# Fitting a minibinder to a CHAP domain

The target, a CHAP domain-containing protein from Pseudomonadota, poses a problem of mixed chemistry. One of its loops carries a run of hydrophobic side chains, including two phenylalanines, right beside arginine and lysine, while neighbouring segments offer backbone hydrogen bonds. A binder has to cover grease, accommodate charge and meet the backbone all at once.

Target sequence: MEFVDPLGLKSCSERIVDAANELNDNPLYSYVSAYGFGDHTNKCNLFVSDVLKKADIQPPERERKLVFFGGGPITAGTWADTTKEIPGFDIVTQPKPGDIVAISHEYADATGHVAIVSDIANDSGETIGAGGNGSHTTNWPWDKELSPKGTPVYRRCKEE

Starting binder, 87 residues: RNLTYDEVVKLLKRSNKEFKEKLGGKQISDKVLKRLISLYKELSDAEKDGKSSDAKIDSLEEQIIDVNKENMSKEQQDFLYSMYAQQ

Folding the sequences together gives this model.
């Protein structure tokens, strides 16, 4: 007889959504905030990294080539680059809640450059990400009136 | 642990002073020291921007590695690393 293990009842995607909601509407991720990277910094990738950490998922980091300096959360550009593998994540073609969505900074016309997909409905959906005034929910990239010029890339966490 | 930019600057300056005193060797020139400090500043700024180019970050890291290789002996680089490890 197998015992049911109550640990791990939430999928990694469910943990990501829950973590994003817990860190939503938070001015710590604003451009002017001294948190993390310091004041007057874009924190969209830092927000995603913190969401993953809160979800008990190792956030991907840049490989550090220097001994005592560097590294940190991968950039929005890395999340959006389909030629790069990101350990623990797969590129997917149909978004679902918990996915990481990114557009290259060269194509982004709106505030969100890497964010968490929080909800999907028909031809619309929501993301949670860091904008200039902090983390917030928005319809990007699905807002037709504010649609970015680039093609979003979606990545889904792997269990294990 | 990773050093901040300010901590790297202090480490480089102290290590350069120690190269003469403890390794019996030549200090790196003021020009080279200023170049390294400038490269670390650029790298720090690029890494604190979520929209930075990966190519820019990679290039800055390679430039720092090249400056170290061109201007410091293996012994000097090991000494720099040992001073970091003592913090």
């Amino acid at each position: 007889m197998e015992f049911v293990d109550p640990l791990g009842l939430k999928s990694c995607s469910e943990r990501i959504v829950d973590a994003a909601n817990e860190l939503n509407d938070n001015p710590l991720y604003s451009y002017v905030s001294a948190y993390g990277f310091g004041d007057h910094t874009n924190k969209c990738n830092l927000f995603v990294s913190d969401v993953l950490k809160k979800a008990d998922i190792q956030p991907p980091e840049r490989e550090r080539k220097l001994v005592f300096f560097g590294g940190g959360p991968i950039t929005a550009g890395t999340w959006a680059d389909t030629t790069k593998e990101i350990p623990g994540f797969d590129i997917v073609t149909q978004p679902k809640p918990g996915d990481i969505v990114a557009i290259s900074h060269e194509y982004a016309d709106a505030t969100g450059h890497v964010a968490i997909v929080s909800d999907i409905a028909n031809d619309s959906g929501e993301t949670i990400g860091a904008g200039g005034n902090g983390s917030h929910t928005t319809n990007w990239p699905w807002d037709k009136e504010l649609s970015p010029k680039g093609t979003p890339v979606y990545r889904r966490c792997k269990e294990e | 642990r990773n050093l901040t930019y300010d901590e790297v600057v202090k480490l480089l300056k102290r290590s350069n002073k120690e190269f003469k005193e403890k390794l019996g060797g030549k200090q790196i020139s003021d020009k080279v020291l200023k170049r390294l400090i400038s490269l670390y500043k650029e790298l720090s700024d690029a890494e604190k921007d979520g929209k930075s180019s990966d190519a820019k970050i990679d290039s800055l890291e390679e430039q720092i590695i090249d400056v170290n290789k061109e201007n410091m002996s293996k012994e000097q680089q090991d000494f720099l690393y040992s001073m970091y490890a003592q913090q």

All structures and changes in binding described here are computational predictions, unconfirmed by measurement.

At the start, binder Leu3, Val8, Leu11, Tyr40, Leu43 and Tyr84 gather around target Phe68 and Phe69. Binder Glu47 pairs with target Arg62, and binder Gly50 hydrogen-bonds to the backbone of target Asn42 and Ala76. Substitutions are always in the binder. Each mutant is built on, and compared with, the best design so far, called the reference.

## p.Glu61Asp/p.Tyr84Met

Predicted binding is reduced, so the starting design remains the reference. In helix 3, Glu61 lies against target Lys65 and Leu66; the shorter Asp61 gains a salt bridge to target Arg62 but leaves Leu66. In helix 4, Met84 keeps target Phe68 but gives up the tyrosine's contact with Val67. Thinner hydrophobic coverage may outweigh the new ion pair, though either substitution could be responsible.

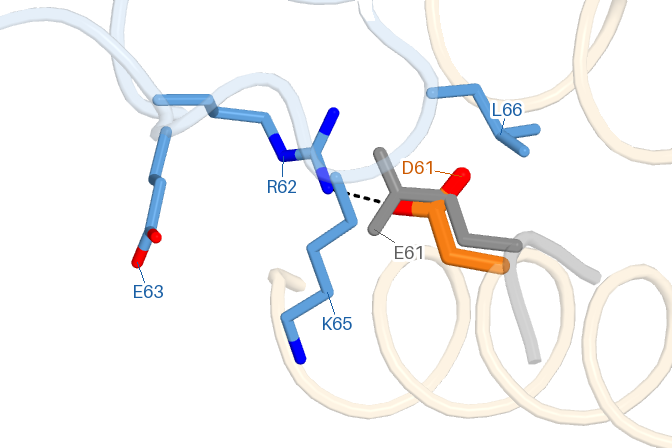
Binder p.Glu61Asp near target Arg62, Lys65 and Leu66, with the old side chain gray, the new one orange and target residues blue. Throughout, dashed lines are the polar contacts of just the one model drawn; the description keeps to bonds found in a majority of the models.

## p.Lys48Gln/p.Lys51Glu

This mutant leaves predicted binding essentially unchanged and is not retained. Gln48, in helix 2, rests on target Phe37 as the lysine does. In the following loop, Glu51 keeps the contact with target Asn42, adds a hydrogen bond to it and reaches Thr111 and Gly112. Extra polar contacts may only repay the cost of displacing water.

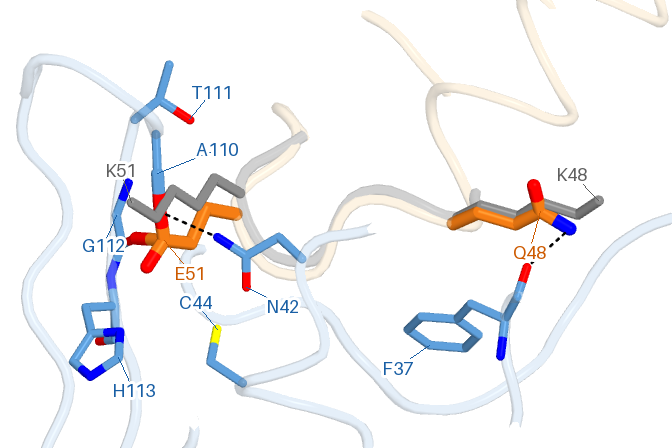
Binder p.Lys48Gln/p.Lys51Glu near target Phe37, Asn42, Thr111 and Gly112.

## p.Val8Ser/p.Gly50Leu/p.Tyr84Val

Predicted affinity decreases sharply, and the mutant is dropped. No reliable bound arrangement emerges, so only the old contacts can guide us. Val8, in helix 1, and Tyr84 cover the target's hydrophobic loop, a job less suited to polar serine and small valine. Leucine also adds bulk where Gly50 meets the target backbone. Any of these could contribute.

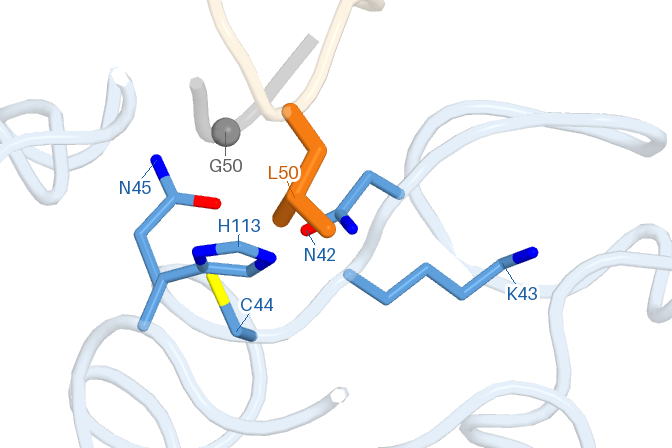
Binder p.Gly50Leu, laid onto the reference's pose, near target Asn42, Cys44 and Asn45.

## p.Lys51Gly/p.Gln77Leu

Predicted binding is improved, and this mutant becomes the reference. Lys51 leans on target Asn42, whereas Gly51 forms a backbone-to-backbone hydrogen bond with target Gly112. Binder Asp49 and Ser52 gain hydrogen bonds to target Asn42 and Thr75, respectively, although binder Asp54 loses its own to Thr75. Glycine's flexibility plausibly lets the loop settle closer. Position 77, in helix 4, has no persistent target contact before or after, but an indirect contribution cannot be excluded.

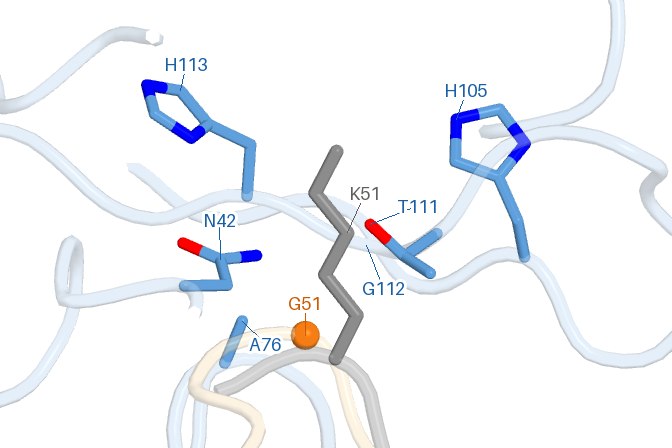
Binder p.Lys51Gly near target Asn42, Thr111 and Gly112.

## p.Tyr40Leu

The predicted effect is negative, so Tyr40 stays. From helix 2, its ring touches both target Phe68 and Phe69. Leucine reaches only Phe69, and binder Leu11 also loses Phe68. New salt bridges from binder Asp54 and Asp58 to target Arg62 do not rescue the mutant, suggesting that a broad aromatic surface matters at position 40.

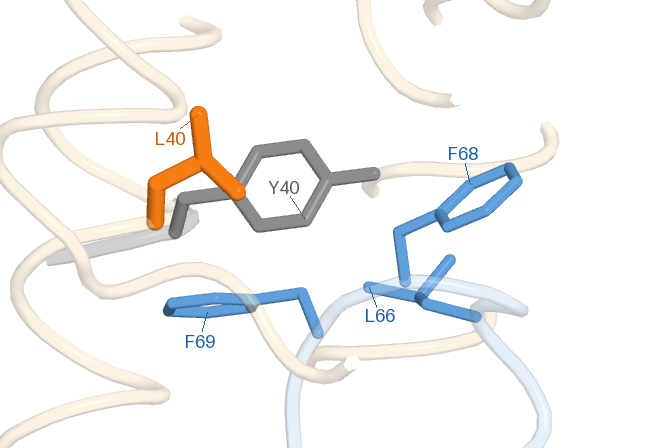
Binder p.Tyr40Leu near target Leu66, Phe68 and Phe69.

## p.Leu11Tyr/p.Tyr40Arg/p.Leu43Phe

This combination ranks far worse and is discarded. In helix 1, Tyr11 fails to keep leucine's contact with target Phe68. Arg40 also lets go of Phe68, retaining Phe69, while Phe43 in helix 2 extends from target Phe69 to Gly70. Added bulk and a charge probably disturb the hydrophobic cluster, but their shares cannot be separated.

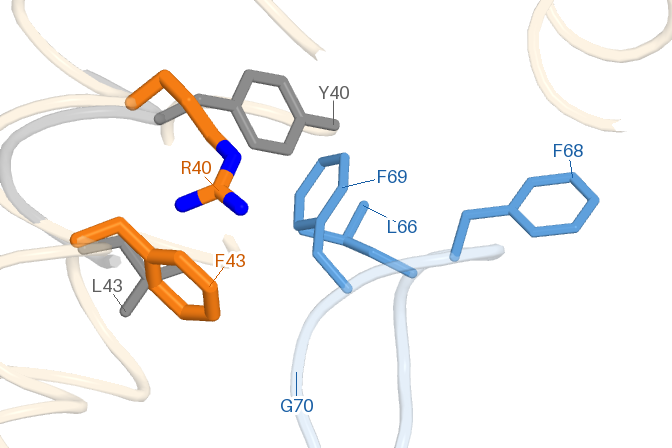
Binder p.Tyr40Arg/p.Leu43Phe near target Phe68, Phe69 and Gly70.

## p.Glu70Lys

Predicted affinity stays about level, and the reference stands. Neither side chain at this helix 3 position makes lasting contact with the target, which likely explains why a charge reversal is tolerated.

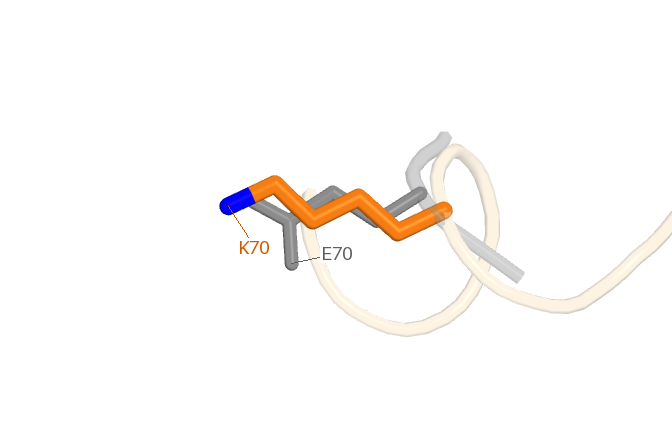
Binder p.Glu70Lys, with no target residue close enough to be drawn.

## p.Glu47Tyr/p.Lys48His/p.Tyr84Phe

Together these substitutions are predicted to strengthen binding, and all are carried forward. In helix 2, Tyr47 gives up glutamate's salt bridge to target Arg62 and instead lies against Arg62, Phe69 and Gly70. An aromatic ring suits such a spot, since it can stack on both arginine and phenylalanine. His48 keeps target Phe37 but loses Thr41, and Phe84 preserves the contacts with target Val67 and Phe68.

Target Phe68 gains binder Ala85 as a neighbour while losing binder Val8, Leu11 and Tyr40. Tyr47 is an attractive explanation for the gain, but this mutant does not isolate it.

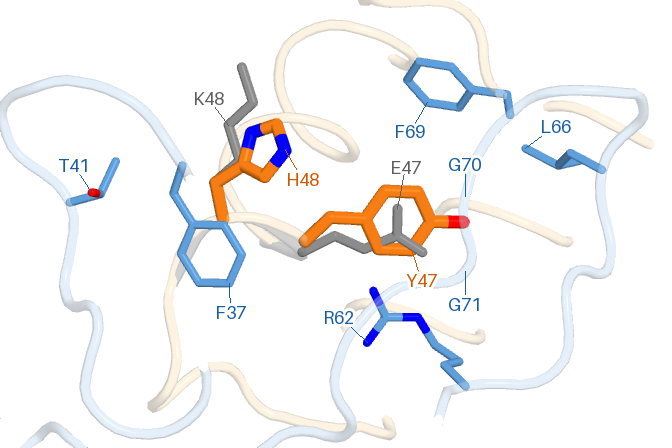
Binder p.Glu47Tyr/p.Lys48His near target Phe37, Arg62, Phe69 and Gly70.

## p.Leu43Val

Predicted affinity increases, making this the new reference. Like leucine, the smaller valine touches target Phe69. Binder Ser44 now joins it there, and binder Asp54 and Asp58 form salt bridges with target Arg62. Trimming the side chain may let the surfaces fit more closely. The same salt bridges appear with p.Tyr40Leu, so they alone do not guarantee a gain.

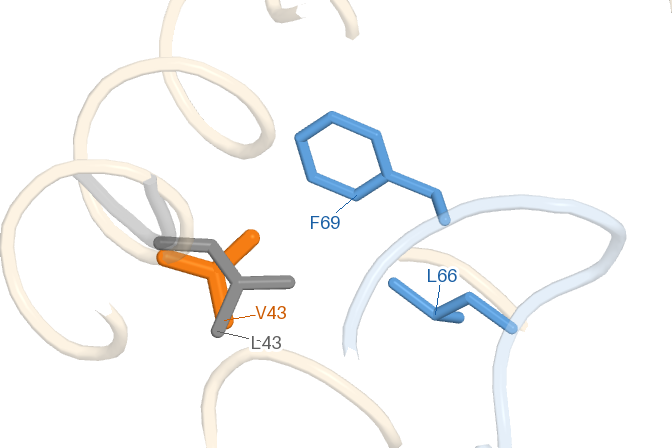
Binder p.Leu43Val near target Leu66 and Phe69.

## p.Leu3Tyr/p.Tyr47Leu/p.Ile64Trp

The predicted effect is strongly negative, and none of these is kept. In the N-terminal loop, Tyr3 still touches target Phe68 but lacks Leu3's backbone hydrogen bond to it, and binder Asn2 loses its bonds to target Arg64 and Gly70. Leu47 holds target Arg62 and Phe69 but not Gly70. In helix 3, Trp64 meets target Phe68 and Phe69 instead of isoleucine's partner, Leu66. The larger rings may push the binder's N-terminus out of register.

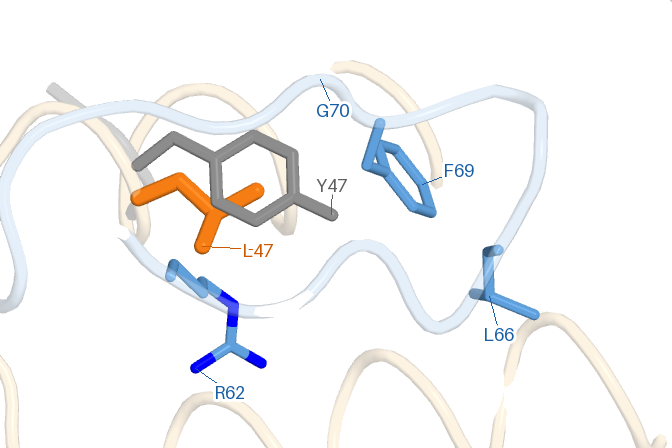
Binder p.Tyr47Leu near target Arg62, Phe69 and Gly70.

## p.Tyr40Arg

On its own, this substitution is predicted to weaken binding, and the reference is unchanged. Arginine touches target Phe69, as tyrosine does, but binder Val43 and Ser44 lose contact with that ring. Since leucine also falls short here, the tyrosine ring may help organize the surface that receives Phe69.

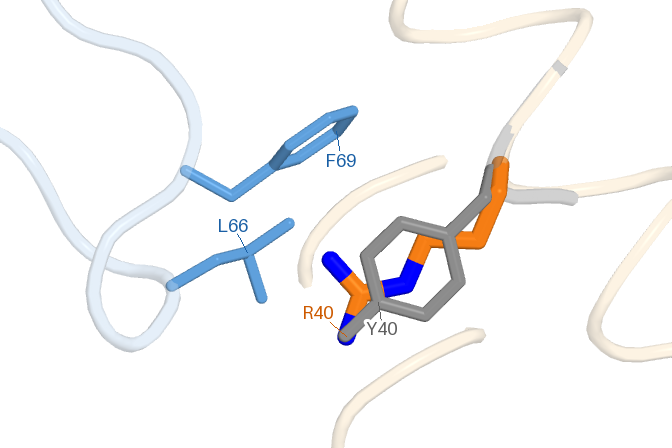
Binder p.Tyr40Arg near target Leu66 and Phe69.

## p.Ser44Leu/p.Glu61Arg/p.Ile65Leu

Predicted binding is greatly reduced, and the mutant is set aside. In the reference, Glu61 pairs with target Arg62 and lies against Lys65 and Leu66. Arg61 loses all of this and brings a positive charge close to target Lys65. Leu44 stays on target Phe69, Leu65 in helix 3 shifts from target Leu66 to Phe68, and binder Leu3 detaches from Phe68. Repulsion is a likely contributor, though repacking may also cost something.

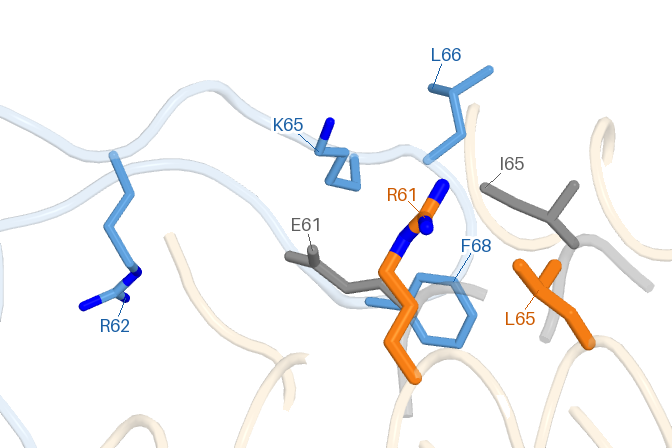
Binder p.Glu61Arg/p.Ile65Leu near target Arg62, Lys65, Leu66 and Phe68.

## p.Gly50Gln

Predicted affinity falls steeply, so glycine is retained. Gln50 touches target Cys44, Ala76, Thr111 and Gly112, and hydrogen-bonds to Asn45 and the backbone of Gly77. Yet glycine's backbone bonds to target Asn42 and Ala76 disappear. A side chain here seems to displace the loop from a close backbone fit, which would also be consistent with the Leu50 mutant. A longer list of contacts need not mean a better interface.

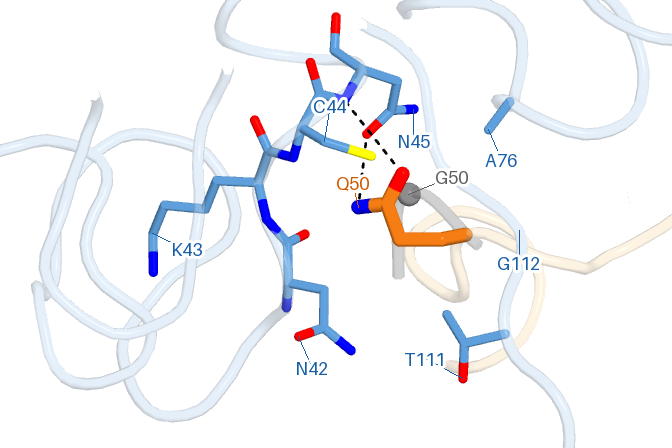
Binder p.Gly50Gln near target Asn42, Cys44, Asn45 and Ala76.

## p.His48Lys/p.Asn68Tyr/p.Phe84Tyr

This mutant ranks worse and is not adopted. Lys48 leaves target Phe37 for Thr41 and a backbone hydrogen bond with Asn42. In helix 3, Asn68 has no stable target contact, and Tyr68 only grazes target Phe68. Tyr84 adds target Val67 to its Phe68 contact. Binder Val8, Leu11 and Tyr40 return to Phe68 as Ala85 leaves it. These mixed changes do not clearly explain the decline.

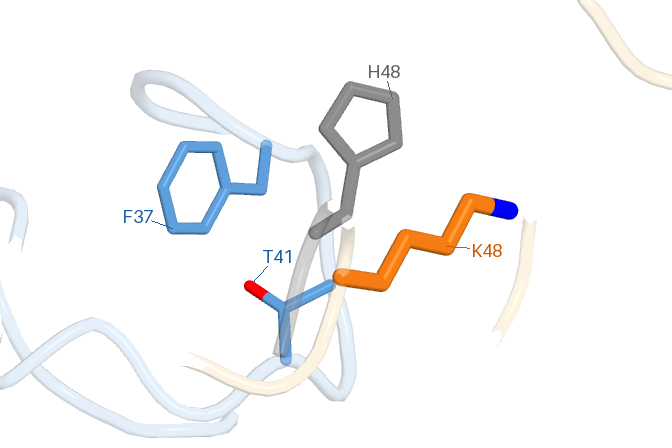
Binder p.His48Lys near target Phe37 and Thr41.

## p.His48Asn

The predicted effect is neutral, and His48 stays. Asparagine rests on target Phe37 just as histidine does. Together with the earlier Gln48 mutant, this suggests that the position accepts several polar side chains and needs no ring.

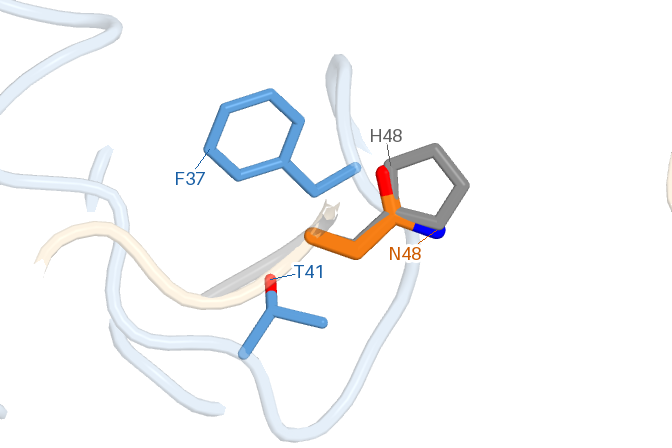
Binder p.His48Asn near target Phe37 and Thr41.

## p.Glu61Lys

This charge reversal is predicted to weaken binding severely and is rejected. The mutant has no dependable modelled pose, so its contacts cannot be read. Lysine would replace the acidic partner of target Arg62 with a positive charge beside target Lys65. As with Arg61, electrostatic mismatch is the natural inference, and here no other substitution is involved.

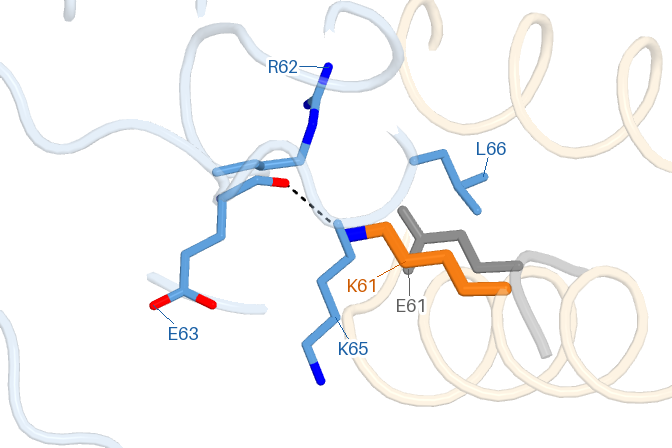
Binder p.Glu61Lys near target Arg62, Lys65 and Leu66.

## p.Leu3Met

Predicted affinity decreases, and Leu3 remains. Methionine keeps both the backbone hydrogen bond and the side-chain contact with target Phe68, so the contacts do not explain the loss. Branched leucine may simply fit better than a flexible, unbranched chain.

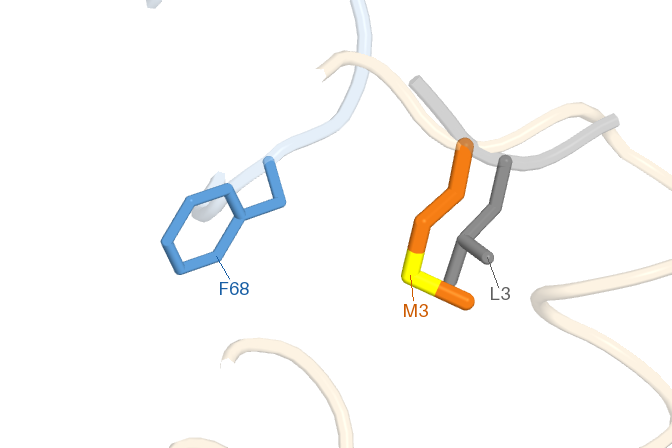
Binder p.Leu3Met near target Phe68.

## What the predictions favor

The best design overall carries p.Leu43Val/p.Glu47Tyr/p.Lys48His/p.Lys51Gly/p.Gln77Leu/p.Tyr84Phe. Its predicted binding is much improved over the start, and its interface is modelled with confidence.

Final sequence: RNLTYDEVVKLLKRSNKEFKEKLGGKQISDKVLKRLISLYKEVSDAYHDGGSSDAKIDSLEEQIIDVNKENMSKEQLDFLYSMFAQQ

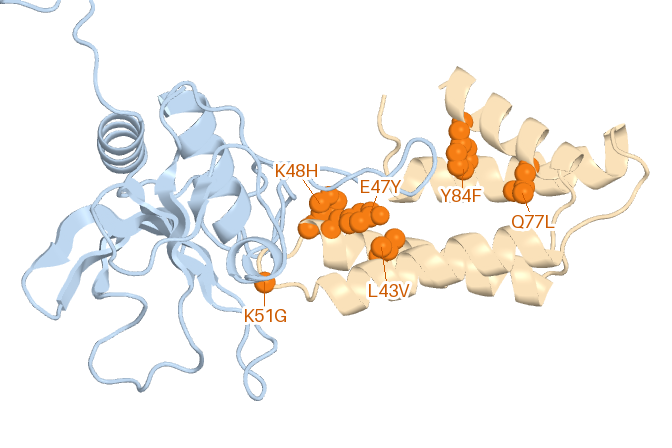
The final complex, with the target pale blue, the binder pale orange and side chains that differ from the start shown as orange spheres.

Around the target's hydrophobic loop, the predictions favor carefully sized nonpolar side chains. Target Phe68 is covered by binder Leu3, Phe84 and Ala85, and target Leu66 by binder Ile64 and Ile65. Target Phe69 is best served by an aromatic ring at binder position 40 and a compact valine at 43. Binder Tyr47, spanning target Phe69 and Arg62, also appears well suited, although it arrives with other substitutions.

Facing target Arg62 and Lys65, the predictions favor acidic residues, with the clearest evidence for binder Glu61; binder Asp54 and Asp58 also pair with Arg62. Where the binder's loop meets target Asn42 and Ala76, they favor glycine at 50 and, less certainly, at 51. Binder positions 48 and 70 appear tolerant.

The features to avoid are a positive charge at binder position 61, a side chain at 50, leucine or arginine at 40, methionine at 3, and probably extra bulk crowded around the target's two phenylalanines.